# An antibody Fv against a Deinococcus cupin

The starting design is an antibody Fv that sits across several loops and strands of a cupin type-1 domain-containing protein from Deinococcus. All structures and binding effects described here are inferred by computation, not observed in experiments.

Target: MTLLPQTPRQTTETPNGNSVTALATPSLGATDISVIRQRQRPGGFNPPHFHDREELTVLLEGRVNVSVNGEQTTLEAGDTLLIPASVLHSIENTGDTDAQWLIVSAAGIRFFSEAGDEMHPGWAK

Starting design: VH: QVQLVQSGAEVKKPGASVKVSCKASGYTSKYYSIHWVRQAPGQGLEWMGYIPFRNGYTKYNEKFKGKATMTSDTSASTAYMELSSLRSDDTAVYYCARLPDSEGSLDYWGQGTTVTVSS VL: DIVMTQSPSTLSASVGDRVTITCKASQSIRTNLAWYQQKPGKAPKLLISDADYLQSGVPSRFSGSGSGTEFTLTISSLQPDDFATYFCQQSQTDLFTFGQGTKLEIK

Modelled complex:
Amino acid sequence: MTLLPQTPRQTTETPNGNSVTALATPSLGATDISVIRQRQRPGGFNPPHFHDREELTVLLEGRVNVSVNGEQTTLEAGDTLLIPASVLHSIENTGDTDAQWLIVSAAGIRFFSEAGDEMHPGWAK
Amino acid sequence: QVQLVQSGAEVKKPGASVKVSCKASGYTSKYYSIHWVRQAPGQGLEWMGYIPFRNGYTKYNEKFKGKATMTSDTSASTAYMELSSLRSDDTAVYYCARLPDSEGSLDYWGQGTTVTVSS
Amino acid sequence: DIVMTQSPSTLSASVGDRVTITCKASQSIRTNLAWYQQKPGKAPKLLISDADYLQSGVPSRFSGSGSGTEFTLTISSLQPDDFATYFCQQSQTDLFTFGQGTKLEIK
């Protein structure tokens, strides 16, 4: 049994208006499943990207607009979105309050930019 | 090809203002932010702040609040930085740089704009 | 603000030497660290993102390591083109800070 308490050192602030907190990741001892919490301020966004495996977005607070493979949808608090592997997606908070969600995926999931270059975000390690 | 092209060198007197431009091309600029970095002669790099190309969160290094004003024109893919009430210690090279949402690294830089403030 | 402190401020070395530059953060930045190379009169060039991820087109003699508060940039066999000033930069917060720089000079 391993308790993974949240600490400020696990949170990264990005210039895209995001606070990204590693809750369970490989560097914290997770071997199969990764969980990351993201808070996005009004006007914040995640540019288009994709992964080598599927991921879930579990919206806990607020509402966001999500583009998946060019198709737009709005998530409300309580919604879960399944994003397949290799599908380009982006998220934007066009509202006037913070939005917060969990990202649930396989541990070690890879990140790729819209151009196809692999990224290595420190907050996912 | 990603490119950031900055406006040309400026020579100003103390008390004047200057507006530096940074035109982005070769990528979808509305998804990314432009960061401004100062380098005084013989000195290191000093981060000034960032502005996204969309209506959003602009942030300034506290040292430059009131000195620098960052704006953007999304339709022209151009970011601007205005320096007011210029003093001789504002003499520096001012760079714009792009931040992809990938790890907080500034992957493409403009060529720099030299601002010289002399009496 | 997170203070980034580089050492040494100036480093003299010969072609072929192994060179190590260090960067210390005033608090944990996990792996949110980039390294830049700057030659006189030129804009900085990104070498390494995320502490150890080498950018495309950067020679493999460059490497980065570290996490938390201590980071290193290593050049395994120094070449003439490597004489420049090197900067680290943290992105743990959206208030970025640079180290003061390390000037690498020919001995």

Binder residues are marked HC (heavy chain) or LC (light chain), and unmarked residues belong to the target. Numbering is sequential along each chain.

The target's Pro15 lies between the chains, surrounded by HC His35, HC Tyr50, HC Leu99, LC Asp94 and LC Phe96. The heavy chain covers Phe45, Pro47 and Pro48 and forms a salt bridge with Glu92. The light chain follows the stretch from Arg9 to Pro15 and also reaches His120 and Lys125.

## The CDR3 loops

The first candidate is HC E103Y. The original glutamate rests against Met119 and hydrogen-bonds to the His120 backbone. The mutation is predicted to be neutral and is not kept. Tyrosine retains the Met119 contact but loses the hydrogen bond, suggesting that this bond contributes little.

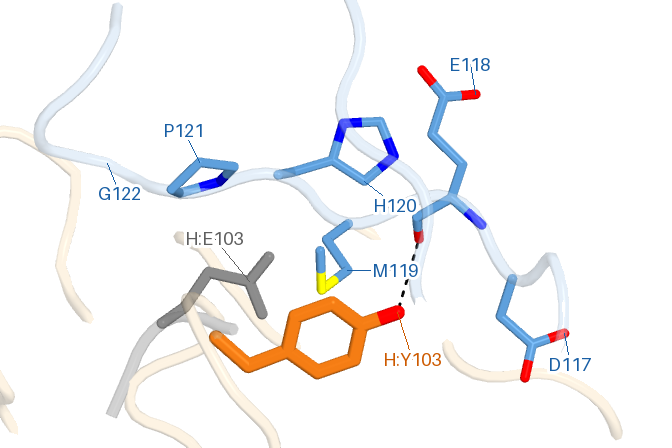
HC E103Y near Met119 and His120, with the old side chain gray, the new one orange and target residues blue. Here and below, any dashes link polar atoms that lie close in one sampled model; the text counts only contacts that most of the models share.

LC F96R replaces a ring that touches Pro15. It ranks about level, so phenylalanine stays. Arginine finds no lasting partner, and light-chain backbone hydrogen bonds to Glu13 disappear. The contacts do not explain why these losses are tolerated.

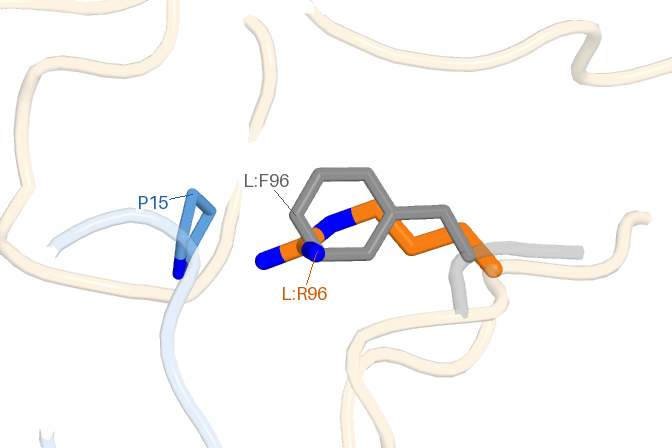
LC F96R beside Pro15.

## CDR-L1 and the target's N-terminal stretch

LC R30Q changes an arginine that lies against Arg9 and Gln10, hydrogen-bonding to Thr12 and the Gln10 backbone. The result is a large predicted gain, making this the best design so far. Glutamine still touches Gln10 and bonds to Thr12, while LC Ser28 gains hydrogen bonds to Gln10 and HC Tyr32 meets Pro47. A neutral amide probably helps by preserving polar contacts without placing a positive charge beside Arg9.

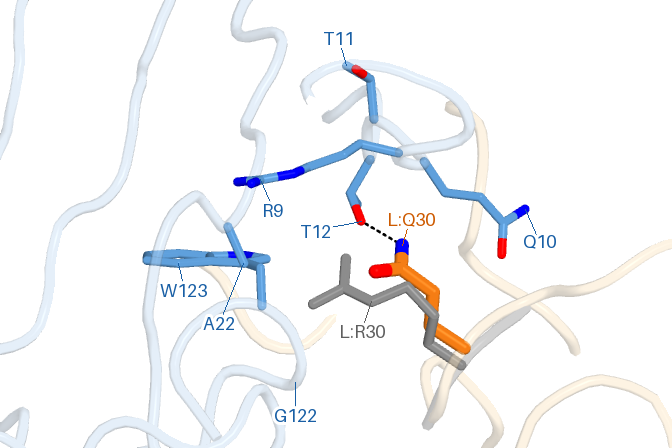
LC R30Q with Arg9, Gln10 and Thr12.

LC S28T adds a methyl group to the serine now bonded to Gln10. The ranking hardly moves, and serine is retained. Threonine leans on Gln10 without those hydrogen bonds, so they are unlikely to be the main source of the preceding gain.

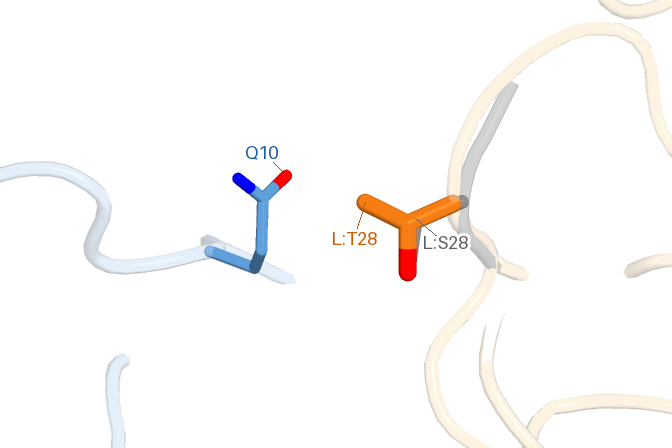
LC S28T next to Gln10.

## The heavy-chain loops

HC E103G removes the side chain of a residue that touches Met119 and His120 and bonds to the latter's backbone. This is neutral in the prediction and is set aside. Glycine makes no persistent contact, which, together with the tyrosine result, suggests an undemanding position.

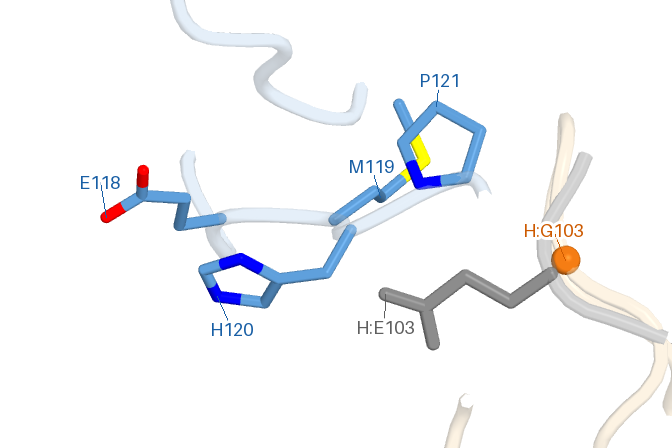
HC E103G alongside Met119 and His120.

HC Y50M exchanges a ring bordering Pro15 for a flexible nonpolar chain. The candidate comes out even, and tyrosine remains. Methionine reaches Pro15, Asn16 and Phe45, but HC Leu99 loses Pro15 amid other shifts, so gains and losses may cancel.

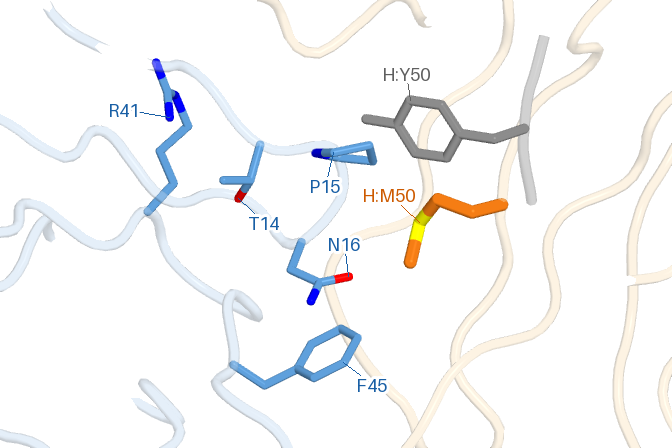
HC Y50M among Pro15, Asn16 and Phe45.

HC Y32H shrinks the ring that meets Pro47. With no appreciable predicted change, it is not adopted. Histidine has no stable target contact, implying that this grip on Pro47 is dispensable.

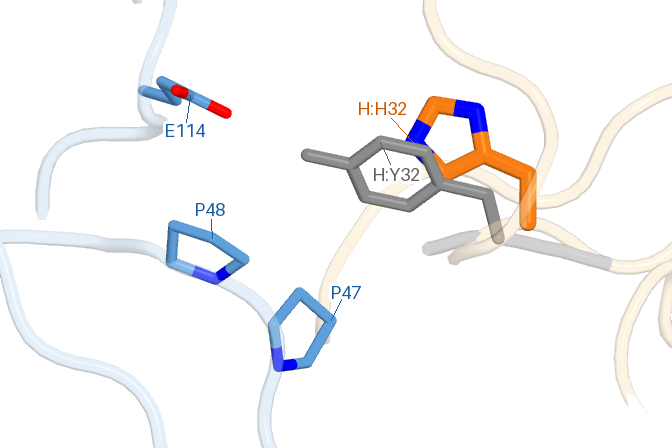
HC Y32H near Pro47, Pro48 and Glu114.

HC S29F enlarges a residue with no regular target contact. The modelled interface improves, and the mutation is carried forward. Phenylalanine does not engage the target either, but HC Tyr31 now touches Glu114 and LC Asp50 rests against Lys125, while HC Tyr32 leaves Pro47. Antibodies often bury a hydrophobic residue here, so better support for CDR-H1 is a plausible reason.

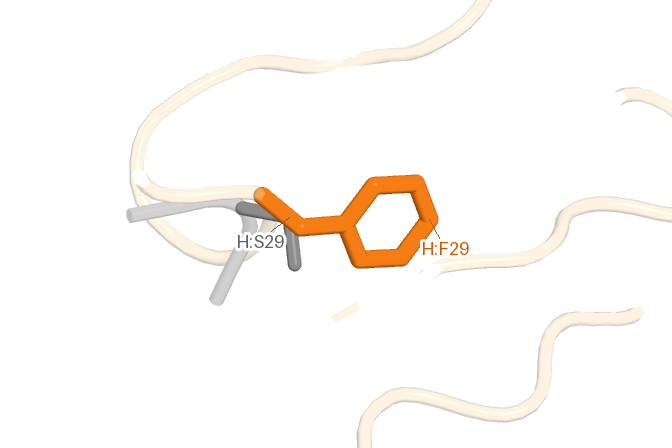
HC S29F, with no target residue close enough to draw.

## Both chains, from Gln10 to Pro47

The next candidate combines HC T28H/P52V/D101I with LC D94V. Beforehand, HC Thr28 grazes Glu114, HC Pro52 grazes Pro15, and HC Asp101 bonds to Asn16 and touches Pro47. LC Asp94 lies against Thr14 and Pro15, pairing its backbone with that of Glu13.

The combination ranks far lower and is dropped. HC Ile101 keeps Pro47 but loses the Asn16 bond, and both HC His28 and HC Tyr31 lack contact with Glu114. HC Val52 reaches Phe45, while LC Val94 stays against Glu13, Thr14 and Pro15 without the backbone bond. Replacing the aspartates with nonpolar groups may be costly, but no mutation is isolated.

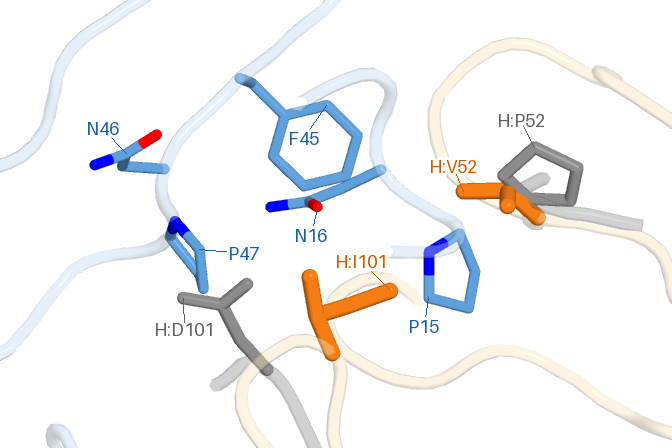
HC P52V/D101I with Pro15, Asn16, Phe45 and Pro47.

HC K30T alters a lysine that only brushes Phe45. It is predicted to be neutral and is not retained. Threonine is just as marginal a contact, so neither length nor charge seems important here.

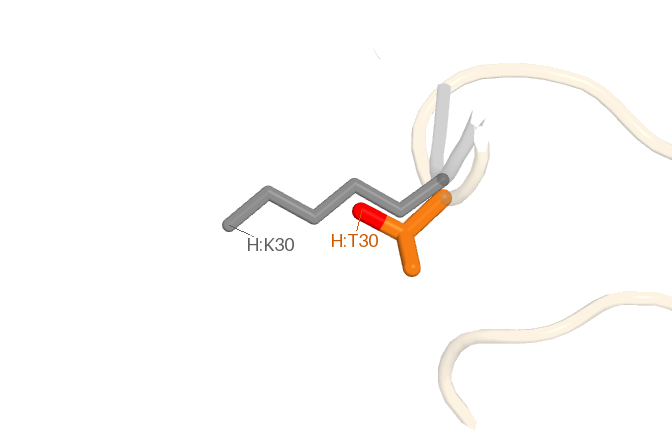
HC K30T, with no target residue in drawing range.

HC K30T is then joined by LC Q30N/T31S/Q92N. LC Gln30 touches Gln10 and bonds to Thr12, LC Thr31 skims Gly122 and Lys125, and LC Gln92 bonds to the backbones of Thr11 and Glu13.

This candidate comes out behind in the prediction and is discarded. LC Asn30 bonds to the Arg9 backbone instead, LC Asn92 keeps only the Glu13 bond, and LC Ser28 loses its bonds to Gln10. LC Ser31 meets Lys125, while HC Thr30 still brushes Phe45. Asparagine is one methylene shorter than glutamine, so insufficient reach is a reasonable explanation, though the effects cannot be separated.

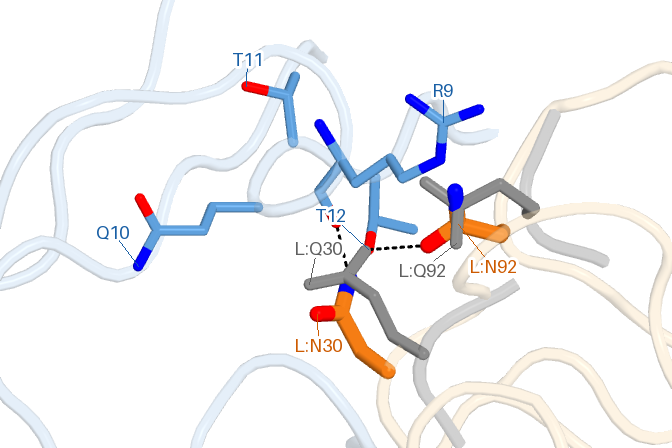
LC Q30N/Q92N along Arg9, Gln10, Thr11 and Thr12.

## The CDR2 loops and their surroundings

LC Q55R adds charge at a position with no steady target partner. The candidate ranks alongside the best design so far, which stands. Arginine also makes no contact, probably explaining the indifference.

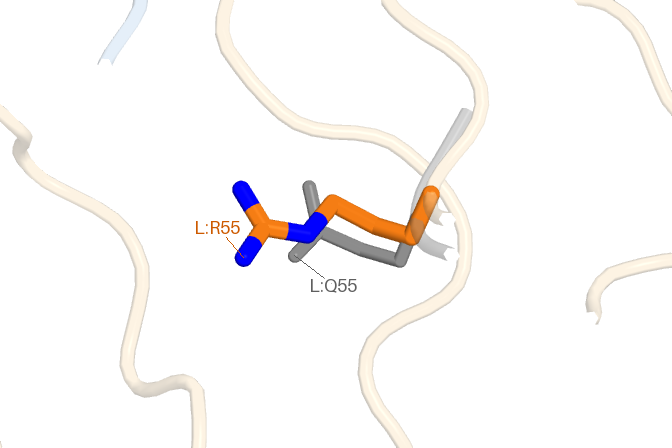
LC Q55R, with no target residue near enough to show.

HC H35L/R54E/N55V/S102G spans all three heavy-chain loops. HC His35 touches Pro15, HC Arg54 lies on Phe45 and pairs with Glu92, HC Asn55 has no consistent partner, and HC Ser102 touches Pro121.

The modelled interface deteriorates sharply, and the set is rejected. HC Leu35 and HC Glu54 lose contact, HC Val55 meets Gly43 and Phe45, and HC Gly102 only skims Pro121 and Trp123. Charge reversal opposite Glu92 is a natural suspect, since it trades a salt bridge for possible repulsion, but the other mutations may contribute.

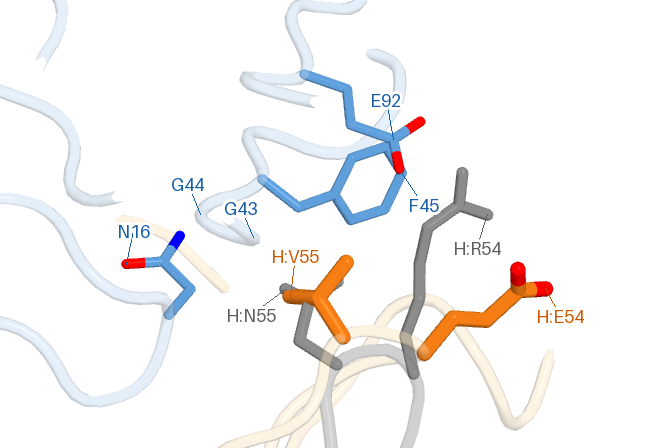
HC R54E/N55V near Gly43, Phe45 and Glu92.

HC F53P replaces a ring that has no lasting hold on the target. Its predicted effect is negligible, and the best design so far is unchanged. Proline likewise makes no contact, and new interactions elsewhere, including a bond from HC Thr28 to Glu114, apparently add little.

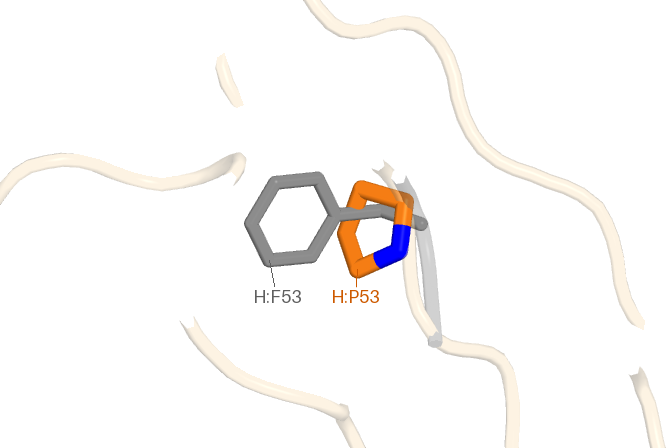
HC F53P, with no target residue close enough to appear.

HC K30T/P52V/F53P/S102G regroups earlier mutations. HC Lys30 and HC Pro52 lightly touch Phe45 and Pro15 respectively, HC Phe53 has no partner, and HC Ser102 contacts Pro121.

The combination is predicted to be beneficial and becomes the best design so far. HC Val52 settles against Phe45 as HC Tyr31 leaves it, and HC Asp101 gains a hydrogen bond to Asn46. HC Thr30 and HC Gly102 make only glancing contacts, and HC Pro53 makes none. Moving the proline along CDR-H2 may help position the valine, but the credit belongs to the group. Both HC P52V and HC S102G also occur in candidates with large predicted losses, so a combination's rank says little about each member.

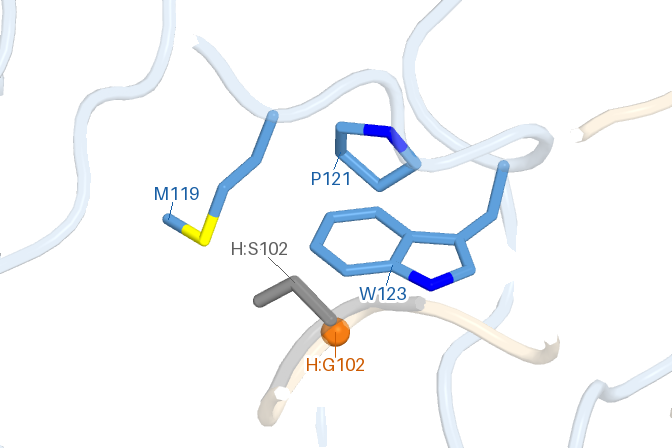
HC S102G near Met119, Pro121 and Trp123.

LC Q55R is tried on this new background, where the glutamine still lacks a target partner. The prediction is again neutral, and glutamine stays. Arginine remains unengaged, consistent with a position outside the interface.

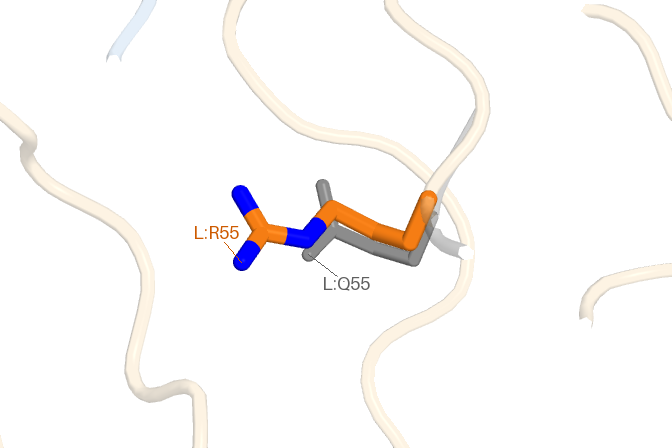
LC Q55R, again without a target residue near enough to draw.

## What this target wants from a binder

The best design overall carries LC R30Q and HC S29F/K30T/P52V/F53P/S102G. It ranks far higher than the start, and its interface is predicted with confidence.

Final design: VH: QVQLVQSGAEVKKPGASVKVSCKASGYTFTYYSIHWVRQAPGQGLEWMGYIVPRNGYTKYNEKFKGKATMTSDTSASTAYMELSSLRSDDTAVYYCARLPDGEGSLDYWGQGTTVTVSS VL: DIVMTQSPSTLSASVGDRVTITCKASQSIQTNLAWYQQKPGKAPKLLISDADYLQSGVPSRFSGSGSGTEFTLTISSLQPDDFATYFCQQSQTDLFTFGQGTKLEIK

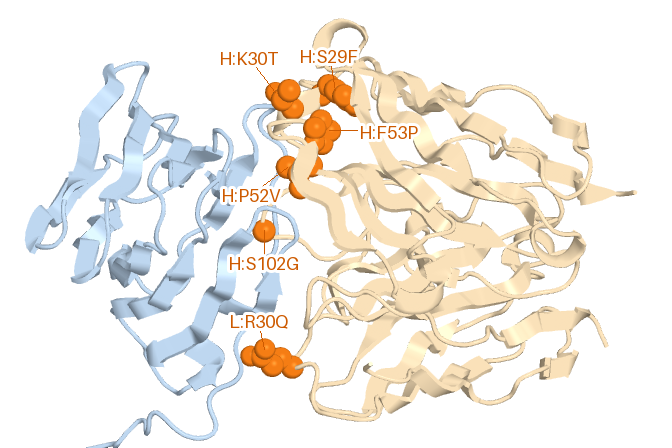
The final complex, with the target pale blue, the binder pale orange and side chains that differ from the start as orange spheres.

Along Gln10 to Glu13, the predictions favor neutral hydrogen-bonding side chains with enough reach. Glutamine at LC 30 has the clearest support, accompanied by LC Asn32 and LC Gln92. Pro15, Phe45 and Pro47 are covered by aromatic or aliphatic groups, namely HC Tyr50, HC Leu99, HC Val52 and HC Tyr31. Behind the contact surface, the predictions prefer phenylalanine to serine at HC 29.

The favored design also retains complementary polar partners: HC Arg54 for Glu92, HC Asp101 for Asn16 and Asn46, and LC Asp50 and LC Asp52 for Lys125. HC 103 and LC 55 tolerate the substitutions tried.

The predictions argue against arginine at LC 30, beside Arg9. Less certainly, because the evidence comes from combinations, they disfavor shortening the glutamines at LC 30 and LC 92, placing an acid at HC 54, or making HC 101 and LC 94 hydrophobic.